The target is the RCK C-terminal domain of the putative transport protein APJL_0985 from Actinobacillus pleuropneumoniae serotype 3.

Target sequence: QEFDNNQNQQKEGLDTLNVRLTNPNLGGLKLKEIPDFESHTVIYSRLKRNDQLIVPNVDTVLNVGDVLHLVGEKATLHKMQLILGE

Starting minibinder, 92 residues: SSLSKKEVAKEIKEILKKYAKEIKKDVKDVDESLFSSLFDENGEPAFEFDEEDNLLEILLIAAKISKFVMKSKSSKAKKFLLSVDEAIDKLQ

The site on the target centres on strands carrying T16, I43, S45, R46, H69 and V71. Around them lie the helical residues F37 and E38 and loops that include L14, T41 and V55 through V58. The starting binder meets this surface with its third and fourth helices.

All structures and binding effects described here are computed predictions that only experiments could confirm. Each variant makes one mutation in the binder and is compared with the parent sequence, the best design up to that point.

## Variant 1: S66R

Binder S66, on helix 3, rests against target I43. What happens when this small serine becomes a long, positively charged arginine?

Result: The variant ranks far lower, and the parent sequence stays. No reliable bound arrangement is predicted, so there are no new contacts to interpret. A likely explanation is that the helix lies too close to the hydrophobic I43 to make room for a large, charged side chain.

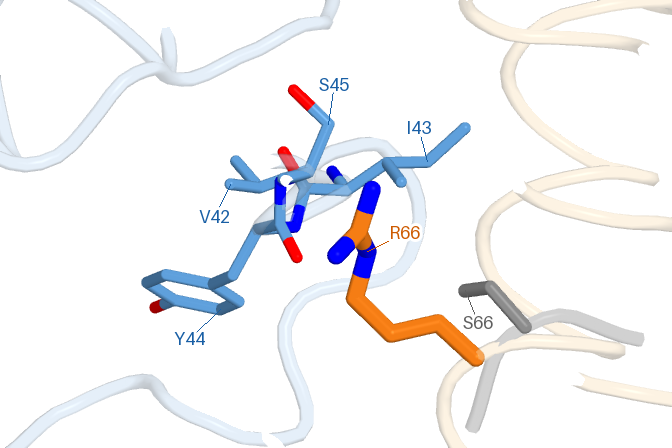
S66R is laid onto the parent's pose, with the old side chain in gray, the new one in orange, and target V42, I43, Y44 and S45 in blue. Each close-up shows one of several predicted models, with close polar atoms joined by dashes; the description keeps to bonds found in a majority of the models.

## Variant 2: M70E

Binder M70, on helix 3, nestles among target L31, Y44, P56 and N57, and its backbone hydrogen-bonds to the backbone of target V58. How does glutamate fare here?

Result: M70E ranks far lower and is dropped. The binder can no longer be placed on the target with confidence. Glutamate could in principle make the same backbone bond, so the probable cause is the exchange of a flexible, nonpolar side chain for a charge in a partly hydrophobic pocket.

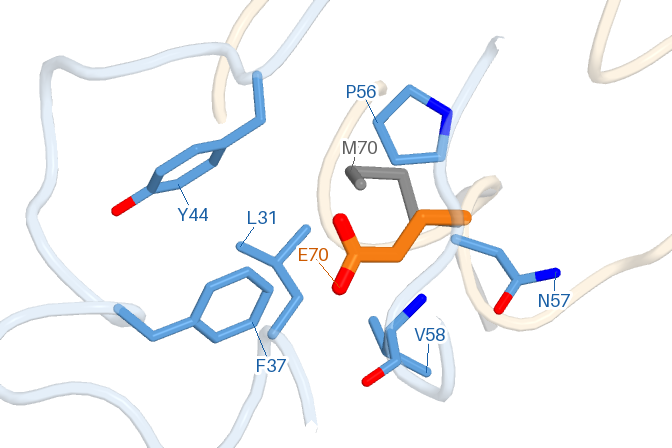
M70E is overlaid on the parent's pose, among target L31, F37, Y44, P56, N57 and V58.

## Variant 3: L82K

On helix 4, binder L82 touches target V55. What does a lysine do in its place?

Result: The ranking is about the same, and the parent sequence is kept. K82 has no consistent partner on the target, while elsewhere binder L59 meets target V71 and binder K71 forms a salt bridge with target E38. The leucine's contact appears dispensable, although these gains may offset its loss.

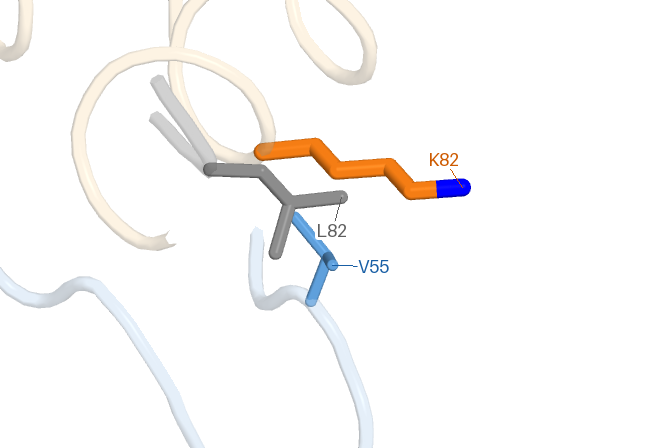
L82K is shown beside target V55.

## Variant 4: K73E

Binder K73 lies in the loop between helices 3 and 4 and only grazes target N57. What follows from reversing its charge?

Result: This variant ranks far higher, and K73E becomes part of the parent sequence. The new glutamate makes no lasting contact with the target, so direct contacts do not explain the gain. It may ease repulsion within a lysine-rich stretch of the binder and help the loop settle.

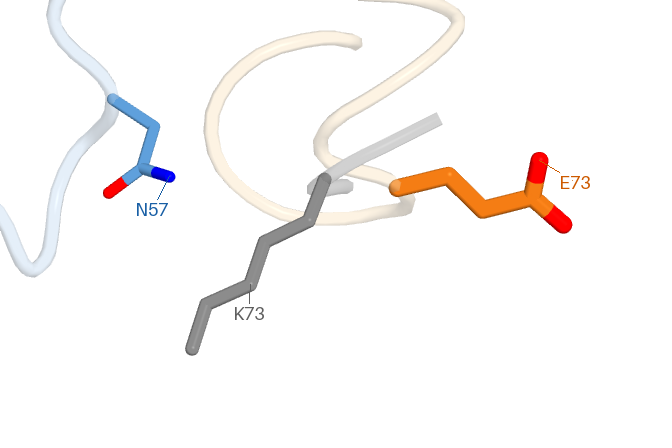
K73E is shown with target N57.

## Variant 5: L60K

Binder L60, on helix 3, leans on target T41. Does it matter if this leucine becomes lysine?

Result: L60K ranks roughly level with the parent sequence and is not adopted. The lysine still lies against T41, and binder K67 picks up a contact with target E38. The hydrocarbon portion of lysine can probably stand in for leucine while its charged tip stays in water.

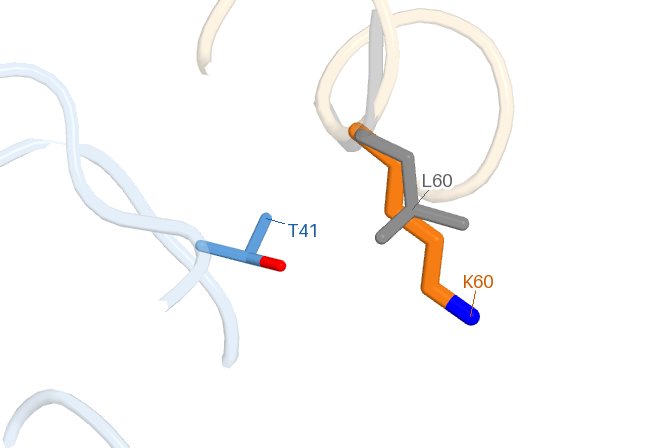
L60K is shown next to target T41.

## Variant 6: A62Y

Binder A62 sits one helical turn from S66 and also touches target I43. How does the design respond to a tyrosine here?

Result: It ranks far lower, so alanine stays. The prediction offers no trustworthy placement of the binder. As with S66R, the likely trouble is size: an aromatic ring in the space of a methyl group would hold helix 3 away from the target strand.

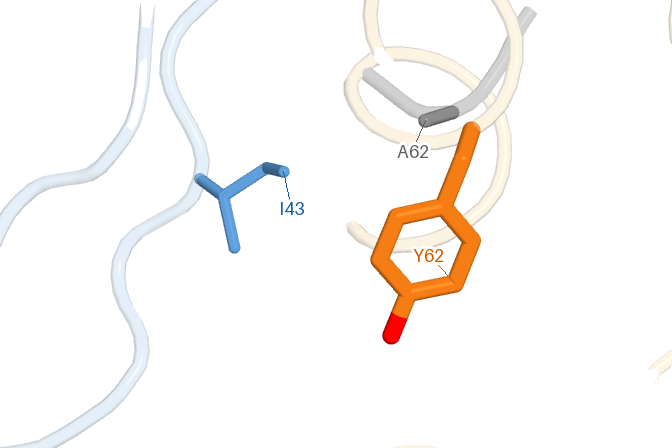
A62Y is shown with target I43.

## Variant 7: K71E

In the parent sequence, binder K71 on helix 3 forms a salt bridge with target E38 and lies against target V58. What is the effect of a glutamate at this position?

Result: The charge reversal ranks far lower and is discarded. Binder E71 still touches V58, but the salt bridge is gone. Placing a negative charge near target E38 probably turns an attraction into a repulsion.

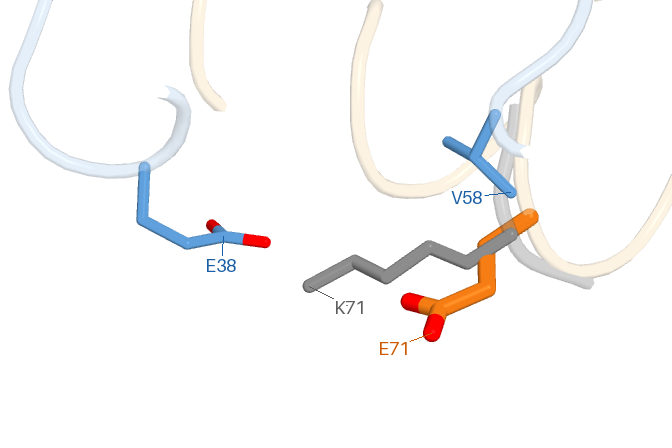
K71E is shown with target E38 and V58.

## Variant 8: I88V

Binder I88, on helix 4, contacts target T16, H69 and V71. Valine is also branched and nonpolar but has one carbon fewer. How does it compare?

Result: I88V ranks higher and joins K73E in the parent sequence. V88 keeps the contacts with T16 and V71 and no longer reaches H69. The shorter side chain may let the helix sit more comfortably on the strands, a reminder that more contact does not always mean a better fit.

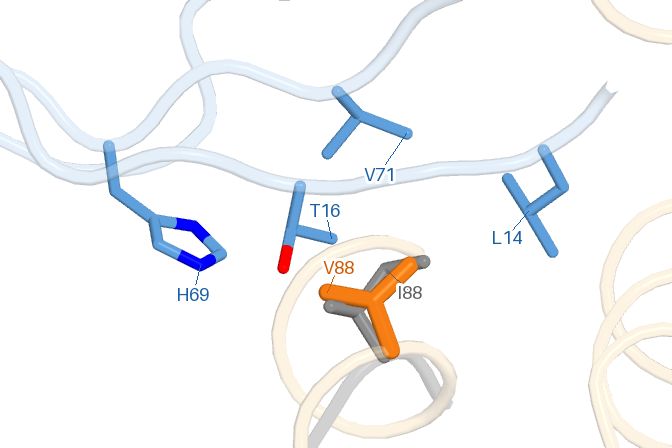
I88V is shown among target L14, T16, H69 and V71.

## Variant 9: D85H

Binder D85, on helix 4, lies against target S45 and R46, hydrogen-bonds to S45 and H69, and forms a salt bridge with R46. What happens with histidine in this polar cluster?

Result: The variant ranks far lower, and aspartate is retained. H85 keeps a hydrogen bond to S45 and touches target S45, H69 and V71, but loses the salt bridge and the hydrogen bond to H69. Contacts made by the parent's helix 1 also disappear: binder K5 with target D15, and binder V8 and I12 with target L14. A mostly neutral ring probably cannot replace a carboxylate paired with arginine.

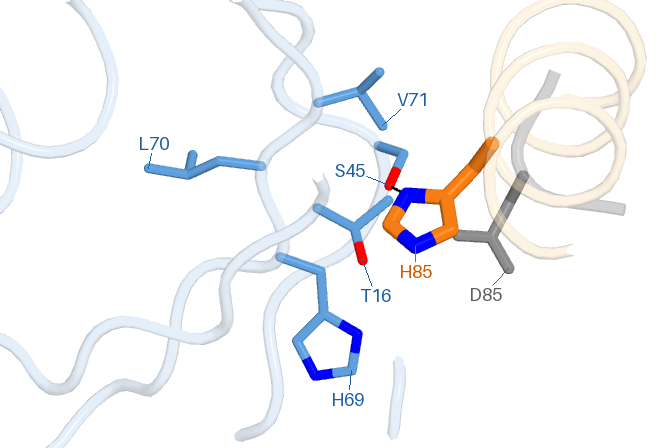
D85H is shown with the parent binder laid onto the new pose, near target T16, S45, H69, L70 and V71.

## Variant 10: L81I

Binder L81, on helix 4, is in contact with target S45 and V55. Isoleucine has the same atoms but branches closer to the backbone. Does that make a difference?

Result: L81I ranks lower and is set aside. I81 touches the same target residues, while binder L56 gains a contact with target E12 and binder K5 loses its salt bridge to target D15. The local contacts offer no clear cause, but leucine's shape or its stronger preference for helices may matter.

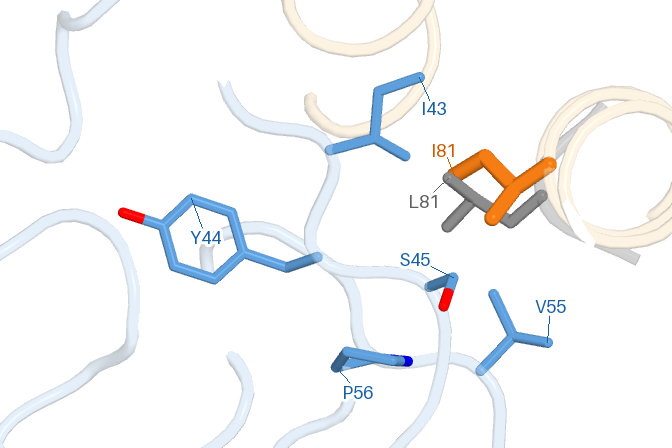
L81I is shown with target I43, Y44, S45, V55 and P56.

## Variant 11: L59F

Binder L59, on helix 3, rests on the target's L14, G72 and E73. What does the larger, aromatic phenylalanine do here?

Result: The ranking is essentially unchanged, and leucine stays. F59 touches target L14, I43, V71 and G72. Binder L55 gains a contact with target L14, binder L82 meets target R46, and binder E73 hydrogen-bonds to target N57. Meanwhile, binder K5 loses its salt bridge to target D15, and binder V8 and I12 leave target L14. The gains and losses plausibly cancel.

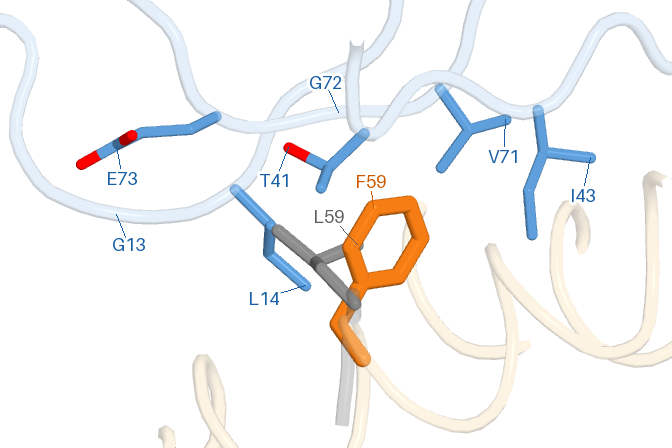
L59F is shown among target residues including L14, I43, V71, G72 and E73.

## Variant 12: D50A

Binder D50 lies in a loop and has no regular contact with the target. What comes of trimming it to an uncharged alanine?

Result: D50A ranks about even with the parent sequence and is not carried forward. A50 also has no steady partner, though binder V84 now rests against target I43. This loop charge seems to matter little to the modelled interface.

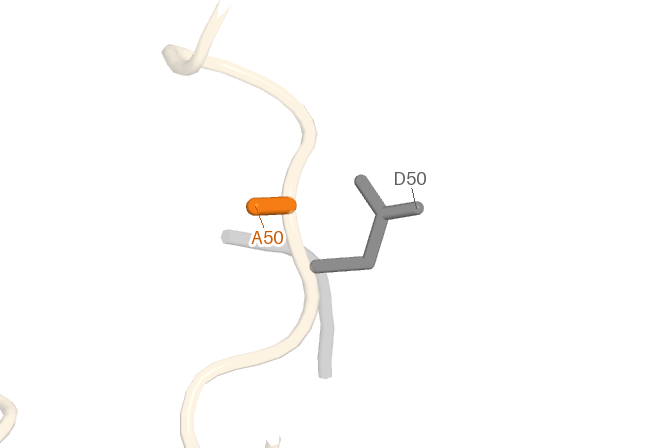
D50A is shown with the parent binder laid onto the new pose and no target residue near enough to draw.

## Variant 13: K71M

Binder K71 pairs with target E38 and touches target V58. How does methionine, similarly long but uncharged, perform in its place?

Result: It ranks lower, and lysine is kept. M71 preserves the V58 contact without the salt bridge, and binder V84 gains a contact with target I43. Together with K71E, this suggests that the positive charge is what counts: removing it carries a cost, and reversing it carries a larger one.

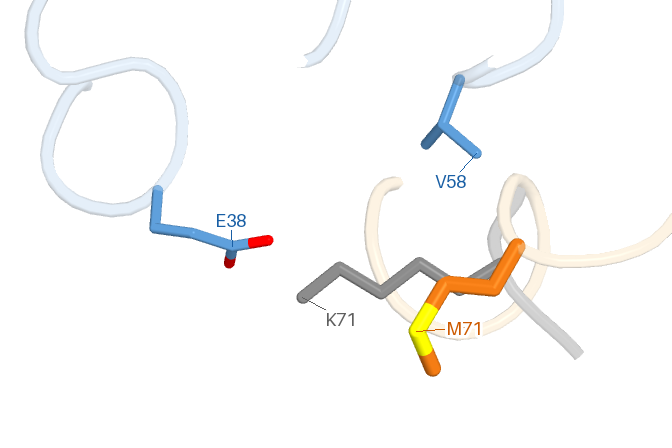
K71M is shown beside target E38 and V58.

## Variant 14: V84N

Binder V84, on helix 4, only brushes target I43 and V71. What happens when it becomes a polar asparagine?

Result: V84N ranks far lower and is rejected, with no dependable complex predicted. Such light contacts do not account for so large a drop. Valine may help maintain a water-excluding layer between the binder's helices and the target, where an amide would lack hydrogen-bond partners.

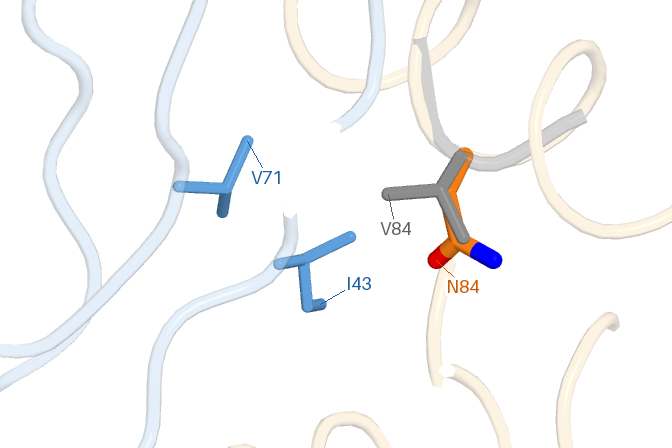
V84N is shown with target I43 and V71.

## Variant 15: L60I

Binder L60 lies against target T41. How does its isomer, isoleucine, fare at this spot on helix 3?

Result: The two rank about equally, so the parent sequence stands. I60 maintains the contact with T41. Since lysine is tolerated too, this position probably needs no precise shape to cover the threonine.

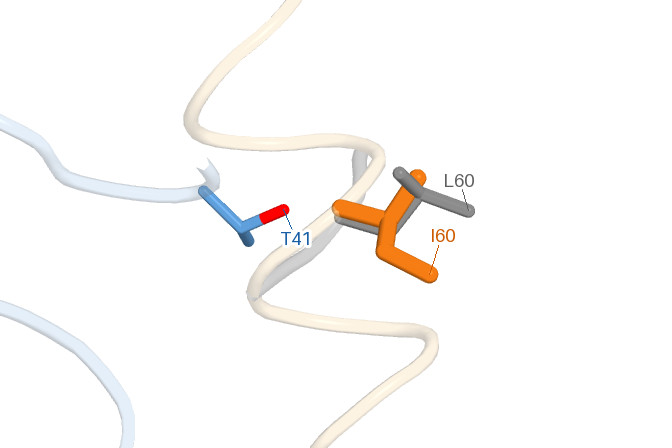
L60I is shown next to target T41.

## Variant 16: D85W

Binder D85 makes hydrogen bonds to target S45 and H69 and a salt bridge to target R46. What does a bulky tryptophan do here?

Result: The variant ranks lower and is not kept. W85 lies across target T16, S45 and V71 with none of those polar bonds. Binder K67 gains a hydrogen bond to the backbone of target V42, and binder I12 loses touch with target L14. Both replacements of D85 give up the pairing with R46, which likely explains their decline. Tryptophan's broad surface may compensate in part, as its drop is smaller than histidine's.

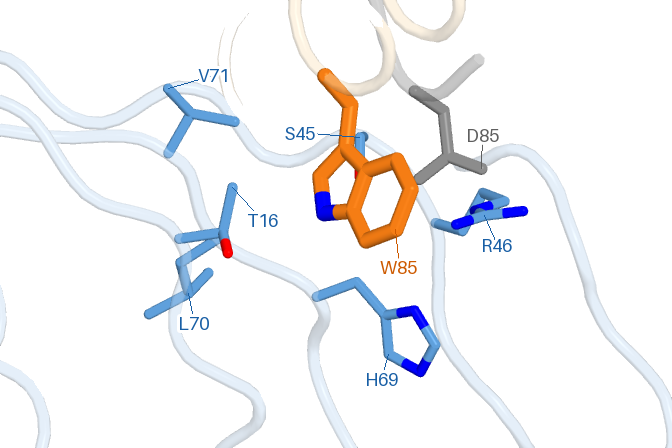
D85W is shown among target T16, S45, R46, H69, L70 and V71.

## Variant 17: K67E

Binder K67, on helix 3, runs alongside target F37 and E38 and hydrogen-bonds to the backbone of target F37 and H40. What is the effect of switching it to glutamate?

Result: K67E ranks far lower, so lysine remains. No convincing bound structure emerges. Lysine can donate hydrogen bonds to backbone carbonyls, whereas a charged glutamate cannot and is probably also repelled by target E38.

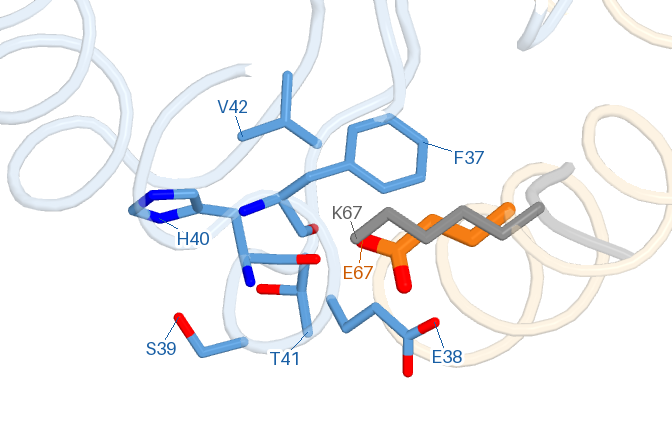
K67E is shown with the target stretch from F37 through V42.

## Variant 18: L91Y

Binder L91, in the loop at the C-terminus, makes only glancing contact with target T16. How does tyrosine compare?

Result: The variant ranks far lower, and the parent sequence is retained. Y91 finds no stable target contact, binder K5 loses its salt bridge to target D15, and binder I12 parts from target L14. The effect may be indirect, with the larger ring disturbing how helix 1 sits.

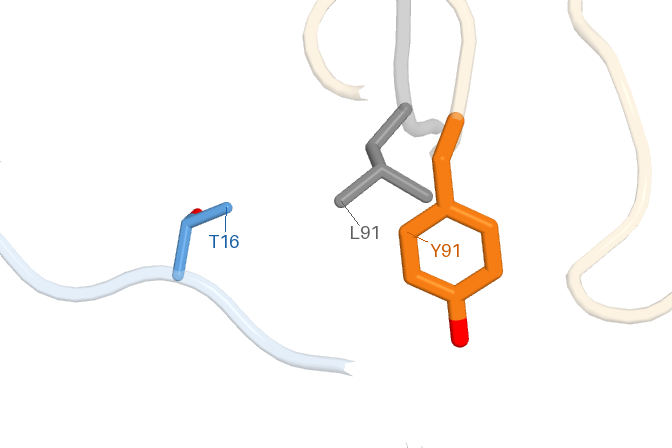
L91Y is shown with target T16.

## The best design

The best design overall is K73E/I88V. It ranks far higher than the starting binder, and its interface is predicted with confidence.

Final sequence: SSLSKKEVAKEIKEILKKYAKEIKKDVKDVDESLFSSLFDENGEPAFEFDEEDNLLEILLIAAKISKFVMKSESSKAKKFLLSVDEAVDKLQ

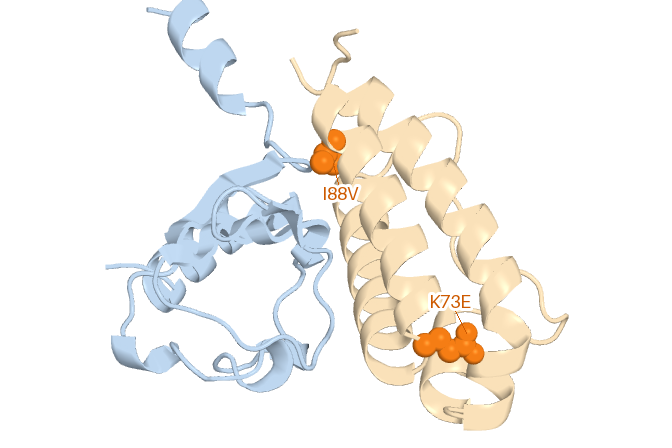
The whole final complex is shown with the target in pale blue, the binder in pale orange, and the K73E/I88V side chains as orange spheres.

## What this target wants

The predictions favor a close-fitting, largely nonpolar interface flanked by matched charges. On helix 3, they favor lysine at binder position 67, to reach the backbone of target F37 and H40, and at 71, to pair with target E38. On helix 4, they favor aspartate at 85, facing target S45, R46 and H69. Binder D89 also pairs with R46, and binder K5, V8 and I12 gather around target L14, though no variant tests these positions.

For packing, the preferred binder residues are the small A62 and S66 over target I43, methionine at 70 beside target P56 and N57, leucine at 81 against target S45 and V55, and valine at 88 against target T16 and V71. Binder E73, V84 and L91 are favored over the alternatives tried, despite having little or no direct contact. Positions 50, 59, 60 and 82 tolerate the mutations tested without a clear gain.

The predictions argue against bulky side chains at binder positions 62 and 66, negative charge at 67, 70 or 71, and loss of the charge at 71 or 85. They also disfavor isoleucine at 81, asparagine at 84 and tyrosine at 91.